Mutating a nanobody against a Parcubacteria peptidase A2 domain-containing protein

The target is a peptidase A2 domain-containing protein from the Parcubacteria group: MKRTKWKEYDYKIQAGPGMSWVHRPLIGIEVWTIGGGEKVPILAMIDSGTDGTVFHADIADTLGIDGSRCRPGTLGGIGSLEGFYTNVKIVIPDFNITYEAPVFFGKNLPMDGLLGQATFFPLFKIRFEKAINKFYVTVAV

The starting nanobody, numbered sequentially along its chain, is: QVQLVESGGGLVQAEGSLRLSCLVSGDGFSLYSLGWYRQAPGKQREFVARISYDGSTYYADSVRGRFTISKDNSKKTLYLQMGSLQPEDTAVYYCRLGSSGSYWGQGTQVTVSS

The predicted pose of the binder on its target:
């Protein structure tokens, strides 16, 4: 029997639809170019409703990634979100985990980032307790 | 909805200085990544500077060493201190909430005369 130590997080306030504020399950991550050197820390939402990893295109600008040289695309499900694909390195400092992932950089994403099913969720166990504005994360074993 | 209001632009001589301000409405200001972009006539909007939620700062190569981004969480205000201004810095400067899709300010004009 393995003992699981869960890290506890508060849901954090962020701008939401219309004129409202929402509490979201945000976790701190670092986004790096594959070659290293530059990093950008962001708060990204843990989102079981998203298939992949999606970041705001502003983050690519900050990293010095030239989106015009990347594969263009459009992501449905949040309207018609224009952007581009490229790989990055993602660091999750709270767990000392680093992995490479394909990321869609969306030009009008209404947040810094979404961590979805394909690469993030398999690495972790996640417990959402929205009724008390808490969520819990541990490494999948 | 978040509102962004830029101010502090104007006409300045080369080698001069300006301080831009961006007032951001709403709760959670300290959690946002914030940035400055600029757009010169006939050119695409380009990145100038970013301050991430943890206070880390980033600059485009063209402004590194001359511009300083900062914020005051109690005033919900983002700043850009611009020094050693050159005519090529002439542009409309925009405040950007880095985690929001369409949240841009109206912009503030900076004109640097030779």
């Amino acid at each position: 029997m393995k003992r699981t130590k869960w890290k506890e997080y508060d849901y954090k306030i962020q701008a939401g639809p219309g004129m409202s504020w929402v509490h979201r399950p945000l976790i701190g991550i670092e986004v790096w170019t594959i070659g290293g050197g530059e990093k950008v820390p962001i708060l990204a939402m843990i989102d079981s409703g998203t298939d992949g990893t999606v970041f705001h295109a502003d983050i690519a600008d900050t990293l010095g990634i030239d989106g015009s040289r990347c594969r263009p695309g459009t992501l449905g499900g949040i309207g018609s979100l224009e952007g581009f694909y490229t790989n990055v390195k993602i660091v999750i400092p709270d767990f000392n985990i680093t992995y490479e992932a394909p990321v869609f950089f969306g030009k009008n994403l209404p947040m810094d980032g979404l961590l979805g099913q394909a690469t993030f969720f398999p690495l972790f166990k996640i417990r959402f307790e929205k009724a008390i504005n808490k969520f819990y994360v541990t490494v999948a074993v | 909805q978040v509102q962004l209001v830029e101010s502090g632009g104007g006409l300045v001589q080369a080698e001069g200085s300006l301080r831009l301000s961006c007032l951001v409405s709403g709760d959670g200001f300290s959690l946002y990544s914030l940035g400055w972009y600029r757009q010169a006539p006939g050119k695409q909007r380009e990145f100038v500077a970013r301050i991430s939620y943890d206070g880390s700062t980033y600059y485009a190569d063209s402004v590194r060493g001359r511009f300083t981004i900062s914020k005051d969480n109690s005033k919900k205000t983002l700043y850009l201190q611009m020094g050693s201004l050159q005519p090529e810095d002439t542009a409309v400067y925009y405040c950007r909430l880095g985690s929001s899709g369409s949240y841009w300010g109206q912009g503030t004009q900076v004109t640097v005369s030779s």

All structures and binding outcomes here are computed predictions, not measurements.

The first variant combines Y53M and S100V. The binder's Tyr53, in CDR2, rests against target Pro41, Ile42 and Leu43, while its Ser100, in CDR3, grazes target Leu109, Pro110 and Met111. If these mutations were made, binding would probably be severely compromised, so the starting design stays. No reliable placement emerges for the binder. A flexible methionine may cover that nonpolar patch less well than a flat ring, but the valine could also be responsible.

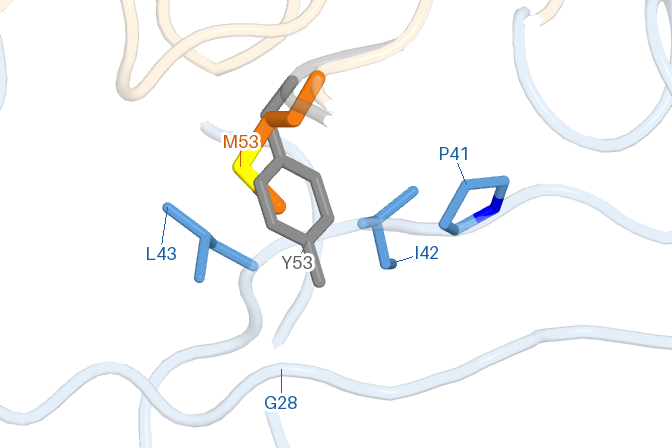
Y53M beside target Pro41, Ile42 and Leu43, with the old side chain gray, the new one orange and target residues blue. Throughout, dashed lines are the polar contacts of just the one model drawn; the discussion ignores those that don't recur across predictions.

Next come G28Y and S52F. The binder's Gly28, in CDR1, brushes target Ile13, and its Ser52 lies against target Pro41 and hydrogen-bonds to that residue's backbone. With this pair, binding is expected to fall far below that of the starting design, which is kept. The binder's position becomes uncertain. Phenylalanine cannot supply serine's side-chain hydrogen bond, and either new ring might crowd the interface.

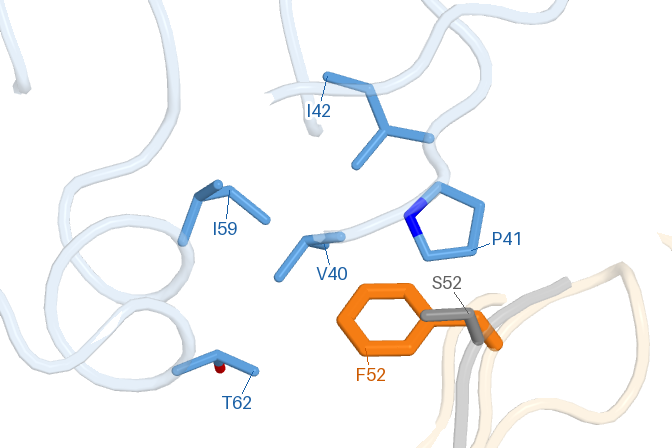
S52F with target Val40, Pro41, Ile42, Ile59 and Thr62.

R96I and S100N both alter CDR3. The binder's Arg96 forms a salt bridge with target Asp58 and a hydrogen bond with target His56, whereas Ser100 makes only glancing contacts. The pair is likely very detrimental to binding and is dropped. The complex cannot be modelled with confidence. Losing the positive partner of Asp58 is a plausible cause, although the asparagine's effect cannot be separated out.

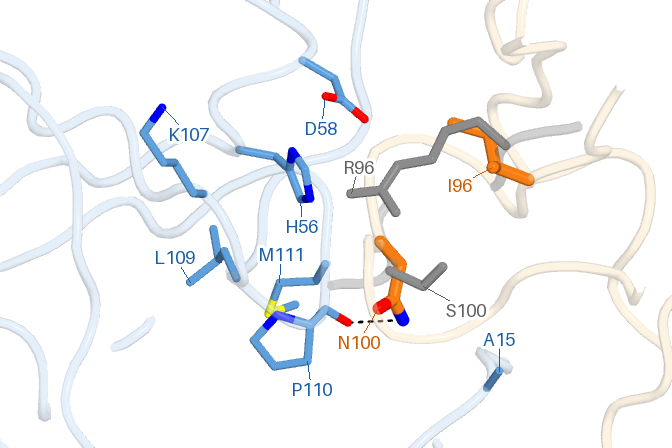
R96I and S100N near target His56, Asp58, Leu109, Pro110 and Met111.

Y53V replaces the binder's ring over target Pro41, Ile42 and Leu43, and G98Y replaces a CDR3 glycine that skims target His56, Asp58 and Asp112. This variant behaves in the prediction as a much weaker binder and is set aside. It has no dependable binding geometry. Valine may be too short to span the patch, or tyrosine too large for the space around the glycine.

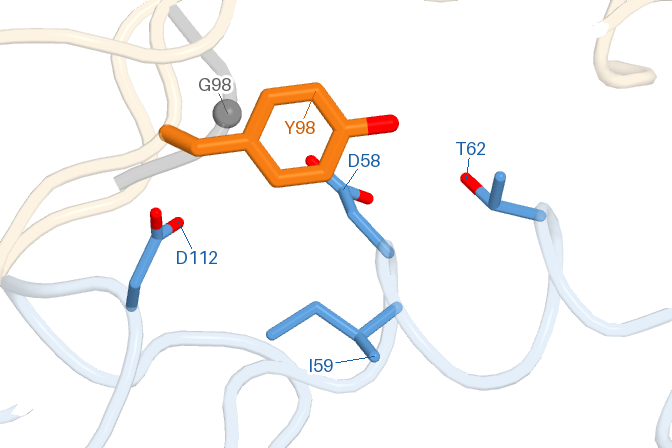
G98Y, overlaid on the earlier design's pose, with target Asp58, Ile59, Thr62 and Asp112.

L31I and G101I each introduce an isoleucine. The binder's Leu31, in CDR1, contacts target Lys12, Ile13 and Leu43, and its Gly101 shares a backbone hydrogen bond with target Leu109. Were both made, binding would probably suffer badly, so neither is kept. The resulting arrangement is too uncertain to interpret. Isoleucine branches close to the backbone and may forbid a loop shape that glycine allows.

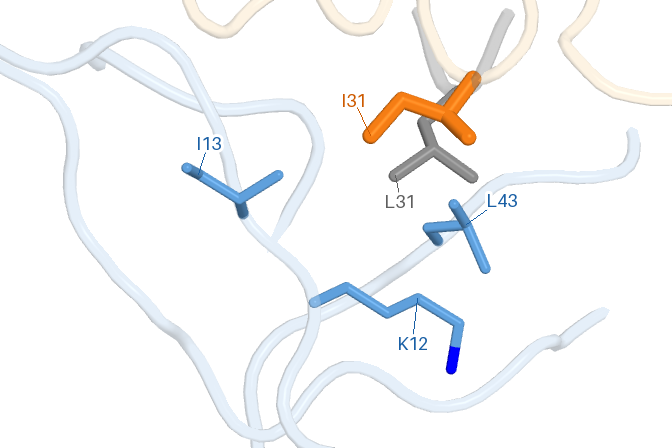
L31I with target Lys12, Ile13 and Leu43.

D54F changes a binder aspartate lying against target Pro41, and Y103F removes the hydroxyl from a binder tyrosine just reaching target Ala15 and Gly16. Binding is expected to decrease sharply, and the starting design remains. No trustworthy complex results. The modest contacts of the old residues do not explain so large a loss.

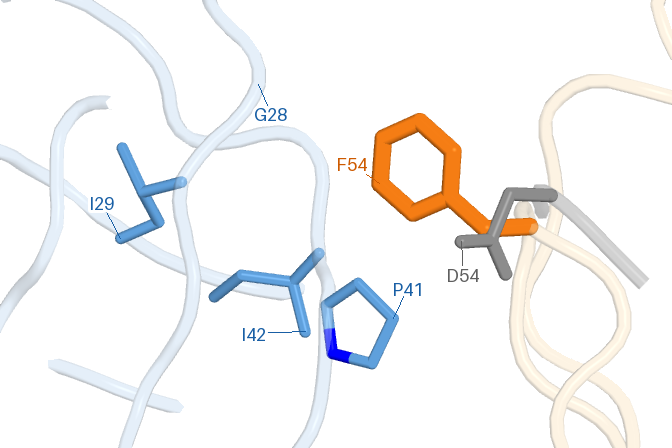
D54F among target Gly28, Ile29, Pro41 and Ile42.

Y53R again replaces the binder's ring at target Pro41 to Leu43, now alongside S99R. The binder's Ser99 touches target Asp112 and uses its backbone to hydrogen-bond with both that residue and Met111. These mutations are likely highly detrimental to binding and are not carried forward. The binder finds no clear position. A charge on the nonpolar patch may be costly, though the second arginine could contribute.

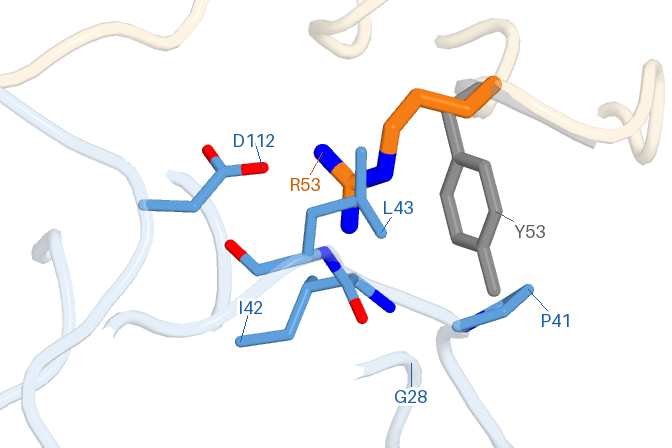
Y53R, overlaid on the earlier design's pose, with target Pro41, Ile42, Leu43 and Asp112.

D54N alone removes the charge from the binder residue beside target Pro41 while preserving its size. The variant is predicted to bind about as well as the starting design, which stays in place. Asn54 keeps the proline contact, and the binder's Ser102 gains one with target Asn108. The negative charge at position 54 therefore seems dispensable.

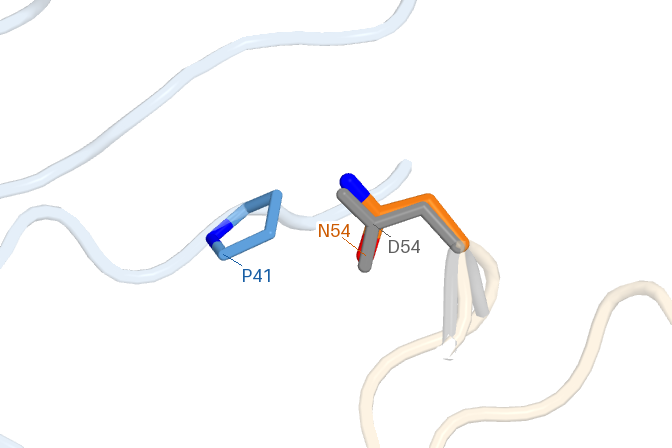
D54N next to target Pro41.

L31N makes the binder's leucine at target Lys12, Ile13 and Leu43 polar, and S102D changes a CDR3 serine with no steady target contact. If both were made, binding would probably improve, and this becomes the best design so far. Asn31 gives up Leu43 but stays against Lys12, hydrogen-bonds to the backbone of Ile13, and bonds through its own backbone to Gln14. The binder's Tyr32 also gains contact with Gln14, while Asp102 only grazes target Asn108. An amide plausibly suits the available backbone groups of this target strand, but the credit belongs to the pair.

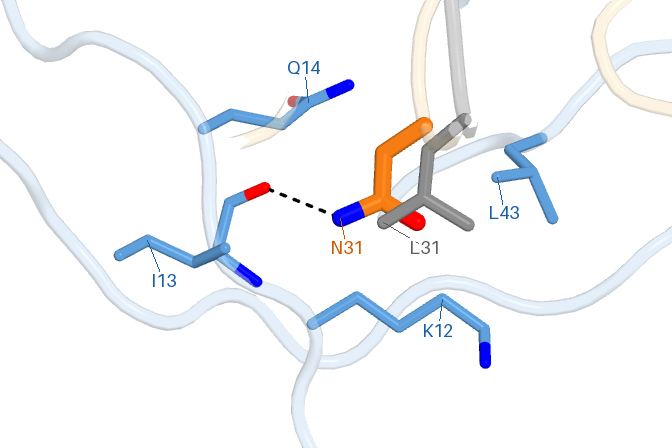
L31N with target Lys12, Ile13, Gln14 and Leu43.

On this new background come G28D and S33R. The binder's Gly28 lightly touches target Ile13, and its Ser33 hydrogen-bonds to target Asp112. Binding is expected to decrease relative to the best design so far, so both are discarded. Asp28 settles against Ile13, and Arg33 forms salt bridges with target Asp58 and Asp112. Some other contacts appear, but the binder's framework residues Tyr37 and Phe47 lose, respectively, a hydrogen bond and a contact with target Asp61. New salt bridges evidently need not mean a better interface overall.

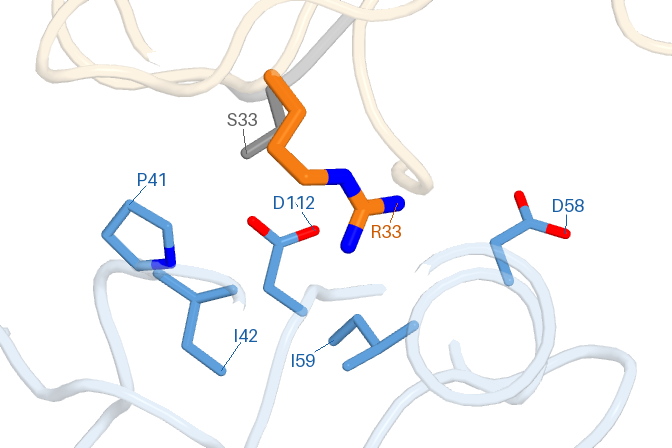
S33R with target Pro41, Ile42, Asp58, Ile59 and Asp112.

G98A adds a methyl group where the binder skims target His56, Asp58 and Asp112, and S100R lengthens a side chain that brushes target Pro110. The pair is likely beneficial for binding and joins the best design so far. Ala98 rests against His56, while Arg100 makes only faint contact with target Gly16 and Pro110. The binder's Arg96 loses its hydrogen bond to His56, and Ser99 its side contact with Asp112. Alanine may fill a small gap or steady the loop, though neither mutation is tested alone.

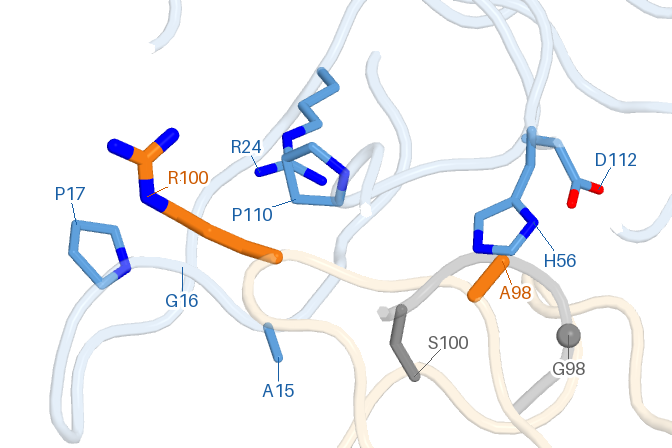
G98A and S100R near target Gly16, His56, Pro110 and Asp112.

G26A changes a CDR1 glycine at the edge of target Trp21, and R96N replaces the binder's salt-bridge partner for target Asp58. The variant is modelled as a far poorer binder than the best design so far and is dropped. Ala26 meets Trp21, but Asn96 holds no steady target contact. The binder's Ala98 also loses target His56, and its Tyr37 loses the hydrogen bond to target Asp61. Together with the R96I variant, this suggests that the salt bridge anchors the region.

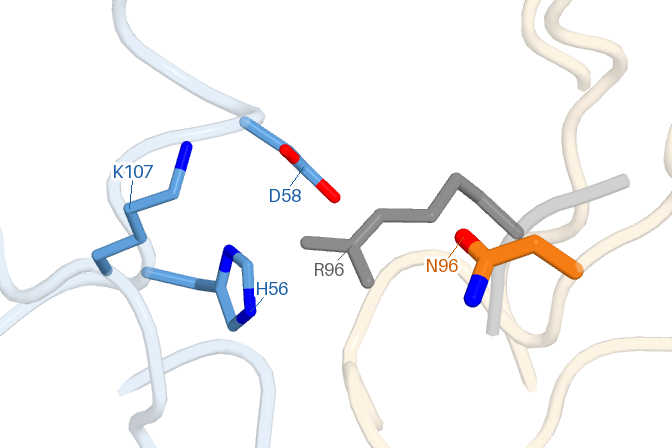
R96N with target His56, Asp58 and Lys107.

G28R and Y53I revisit the binder's glycine near target Ile13 and its ring on target Pro41, Ile42 and Leu43. With these mutations, binding would probably be greatly weakened, so the best design so far stands. The predicted placement is unreliable. Nonpolar character alone may not substitute for tyrosine's broad face, though the arginine could equally be at fault.

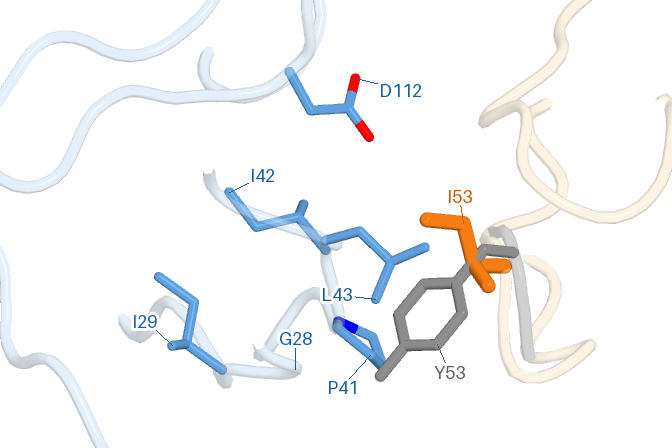
Y53I, overlaid on the earlier design's pose, with target Ile29, Pro41, Ile42 and Leu43.

G28D now appears by itself, at the binder glycine that brushes target Ile13. Binding is expected to decrease relative to the best design so far, and the glycine is retained. Asp28 makes fuller contact with Ile13, and the backbone of the binder's Asp102 gains a hydrogen bond to target Asn108, so the contacts do not explain the decline. CDR1 may need glycine's flexibility, which would fit every substitution tried here. This also means S33R need not have caused the earlier loss.

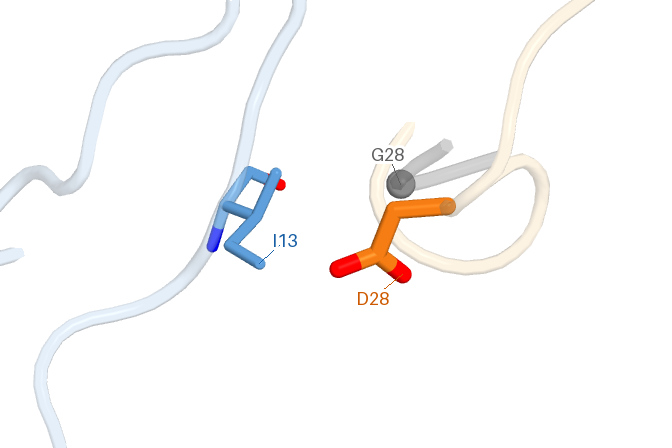
G28D beside target Ile13.

S99L enlarges a binder residue that by now only grazes target Ala15, Pro110 and Met111. It is likely strongly beneficial for binding and is carried forward. Leu99 lies against target Gln14 and Ala15. Nearby, the backbone of the binder's Gly101 gains a hydrogen bond to target His56, and Asp102 meets target Lys107. In exchange, the binder's Val2 leaves target Trp21, and hydrogen bonds from Asn31 to target Gln14 and from Ser33 to target Asp112 disappear. This single mutation owns the gain, probably because leucine buries surface that serine cannot reach and reseats CDR3.

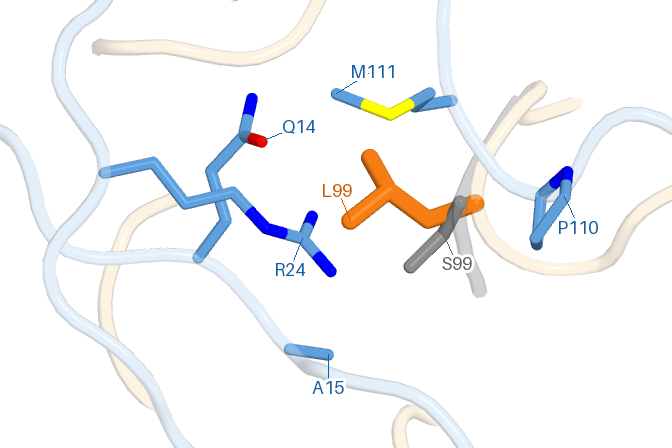
S99L with target Gln14, Ala15, Arg24, Pro110 and Met111.

G28E and G101Q replace two binder glycines, one close to target Ile13 and the other bonded through its backbone to target His56. The variant is predicted to be a much weaker binder than the best design so far and is not kept. No convincing complex forms in the prediction. As with earlier substitutions at these positions, a side chain may crowd or constrain the loop.

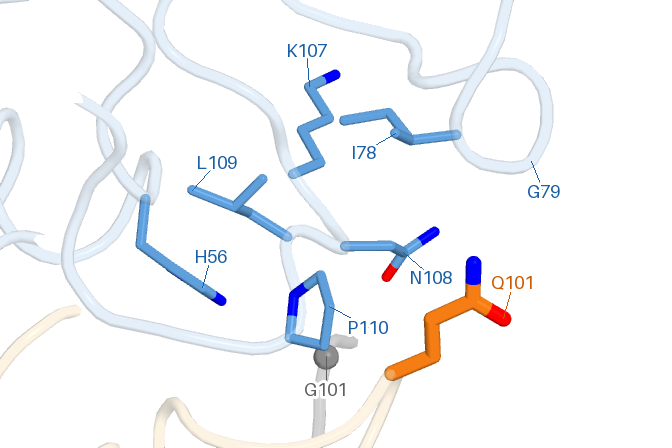
G101Q near target His56, Lys107, Asn108, Leu109 and Pro110.

The best design overall carries L31N, G98A, S99L, S100R and S102D. It has a confidently modelled interface and is predicted to bind far better than the start.

Its sequence is: QVQLVESGGGLVQAEGSLRLSCLVSGDGFSNYSLGWYRQAPGKQREFVARISYDGSTYYADSVRGRFTISKDNSKKTLYLQMGSLQPEDTAVYYCRLALRGDYWGQGTQVTVSS

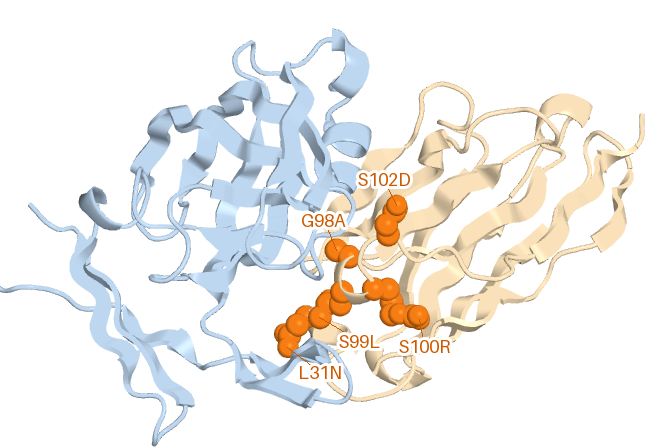
The final complex, with the target pale blue, the binder pale orange and the side chains that differ from the start as orange spheres.

The predictions favor a binder that meets each part of this target with matching chemistry. Along the target strand from Lys12 to Ala15, they favor leucine at binder position 99, the clearest single gain, with Asn31 and Tyr32 hydrogen-bonding to the target backbone. Over target Lys39 to Leu43, they favor keeping the binder's Tyr53 and Tyr58 rings and its small, hydrogen-bonding Ser52, while position 54 accepts aspartate or asparagine. The target's Asp58 and Asp112 pair with the binder's Arg96 and Arg50, and the helix bearing target Asp58, Asp61 and Thr62 is covered by framework Tyr37 and Phe47. A small alanine at binder position 98 fits beside target His56. Arg100 and Asp102 arrived in favorable pairs, so their individual value is unknown.

The predictions argue against replacing the binder's Tyr53, Arg96, Gly28 or Gly101, and against large rings at positions 52, 54 and 98. Among these warnings, only the one for Gly28 is backed by a mutation tested alone; the rest are inferences from pairs.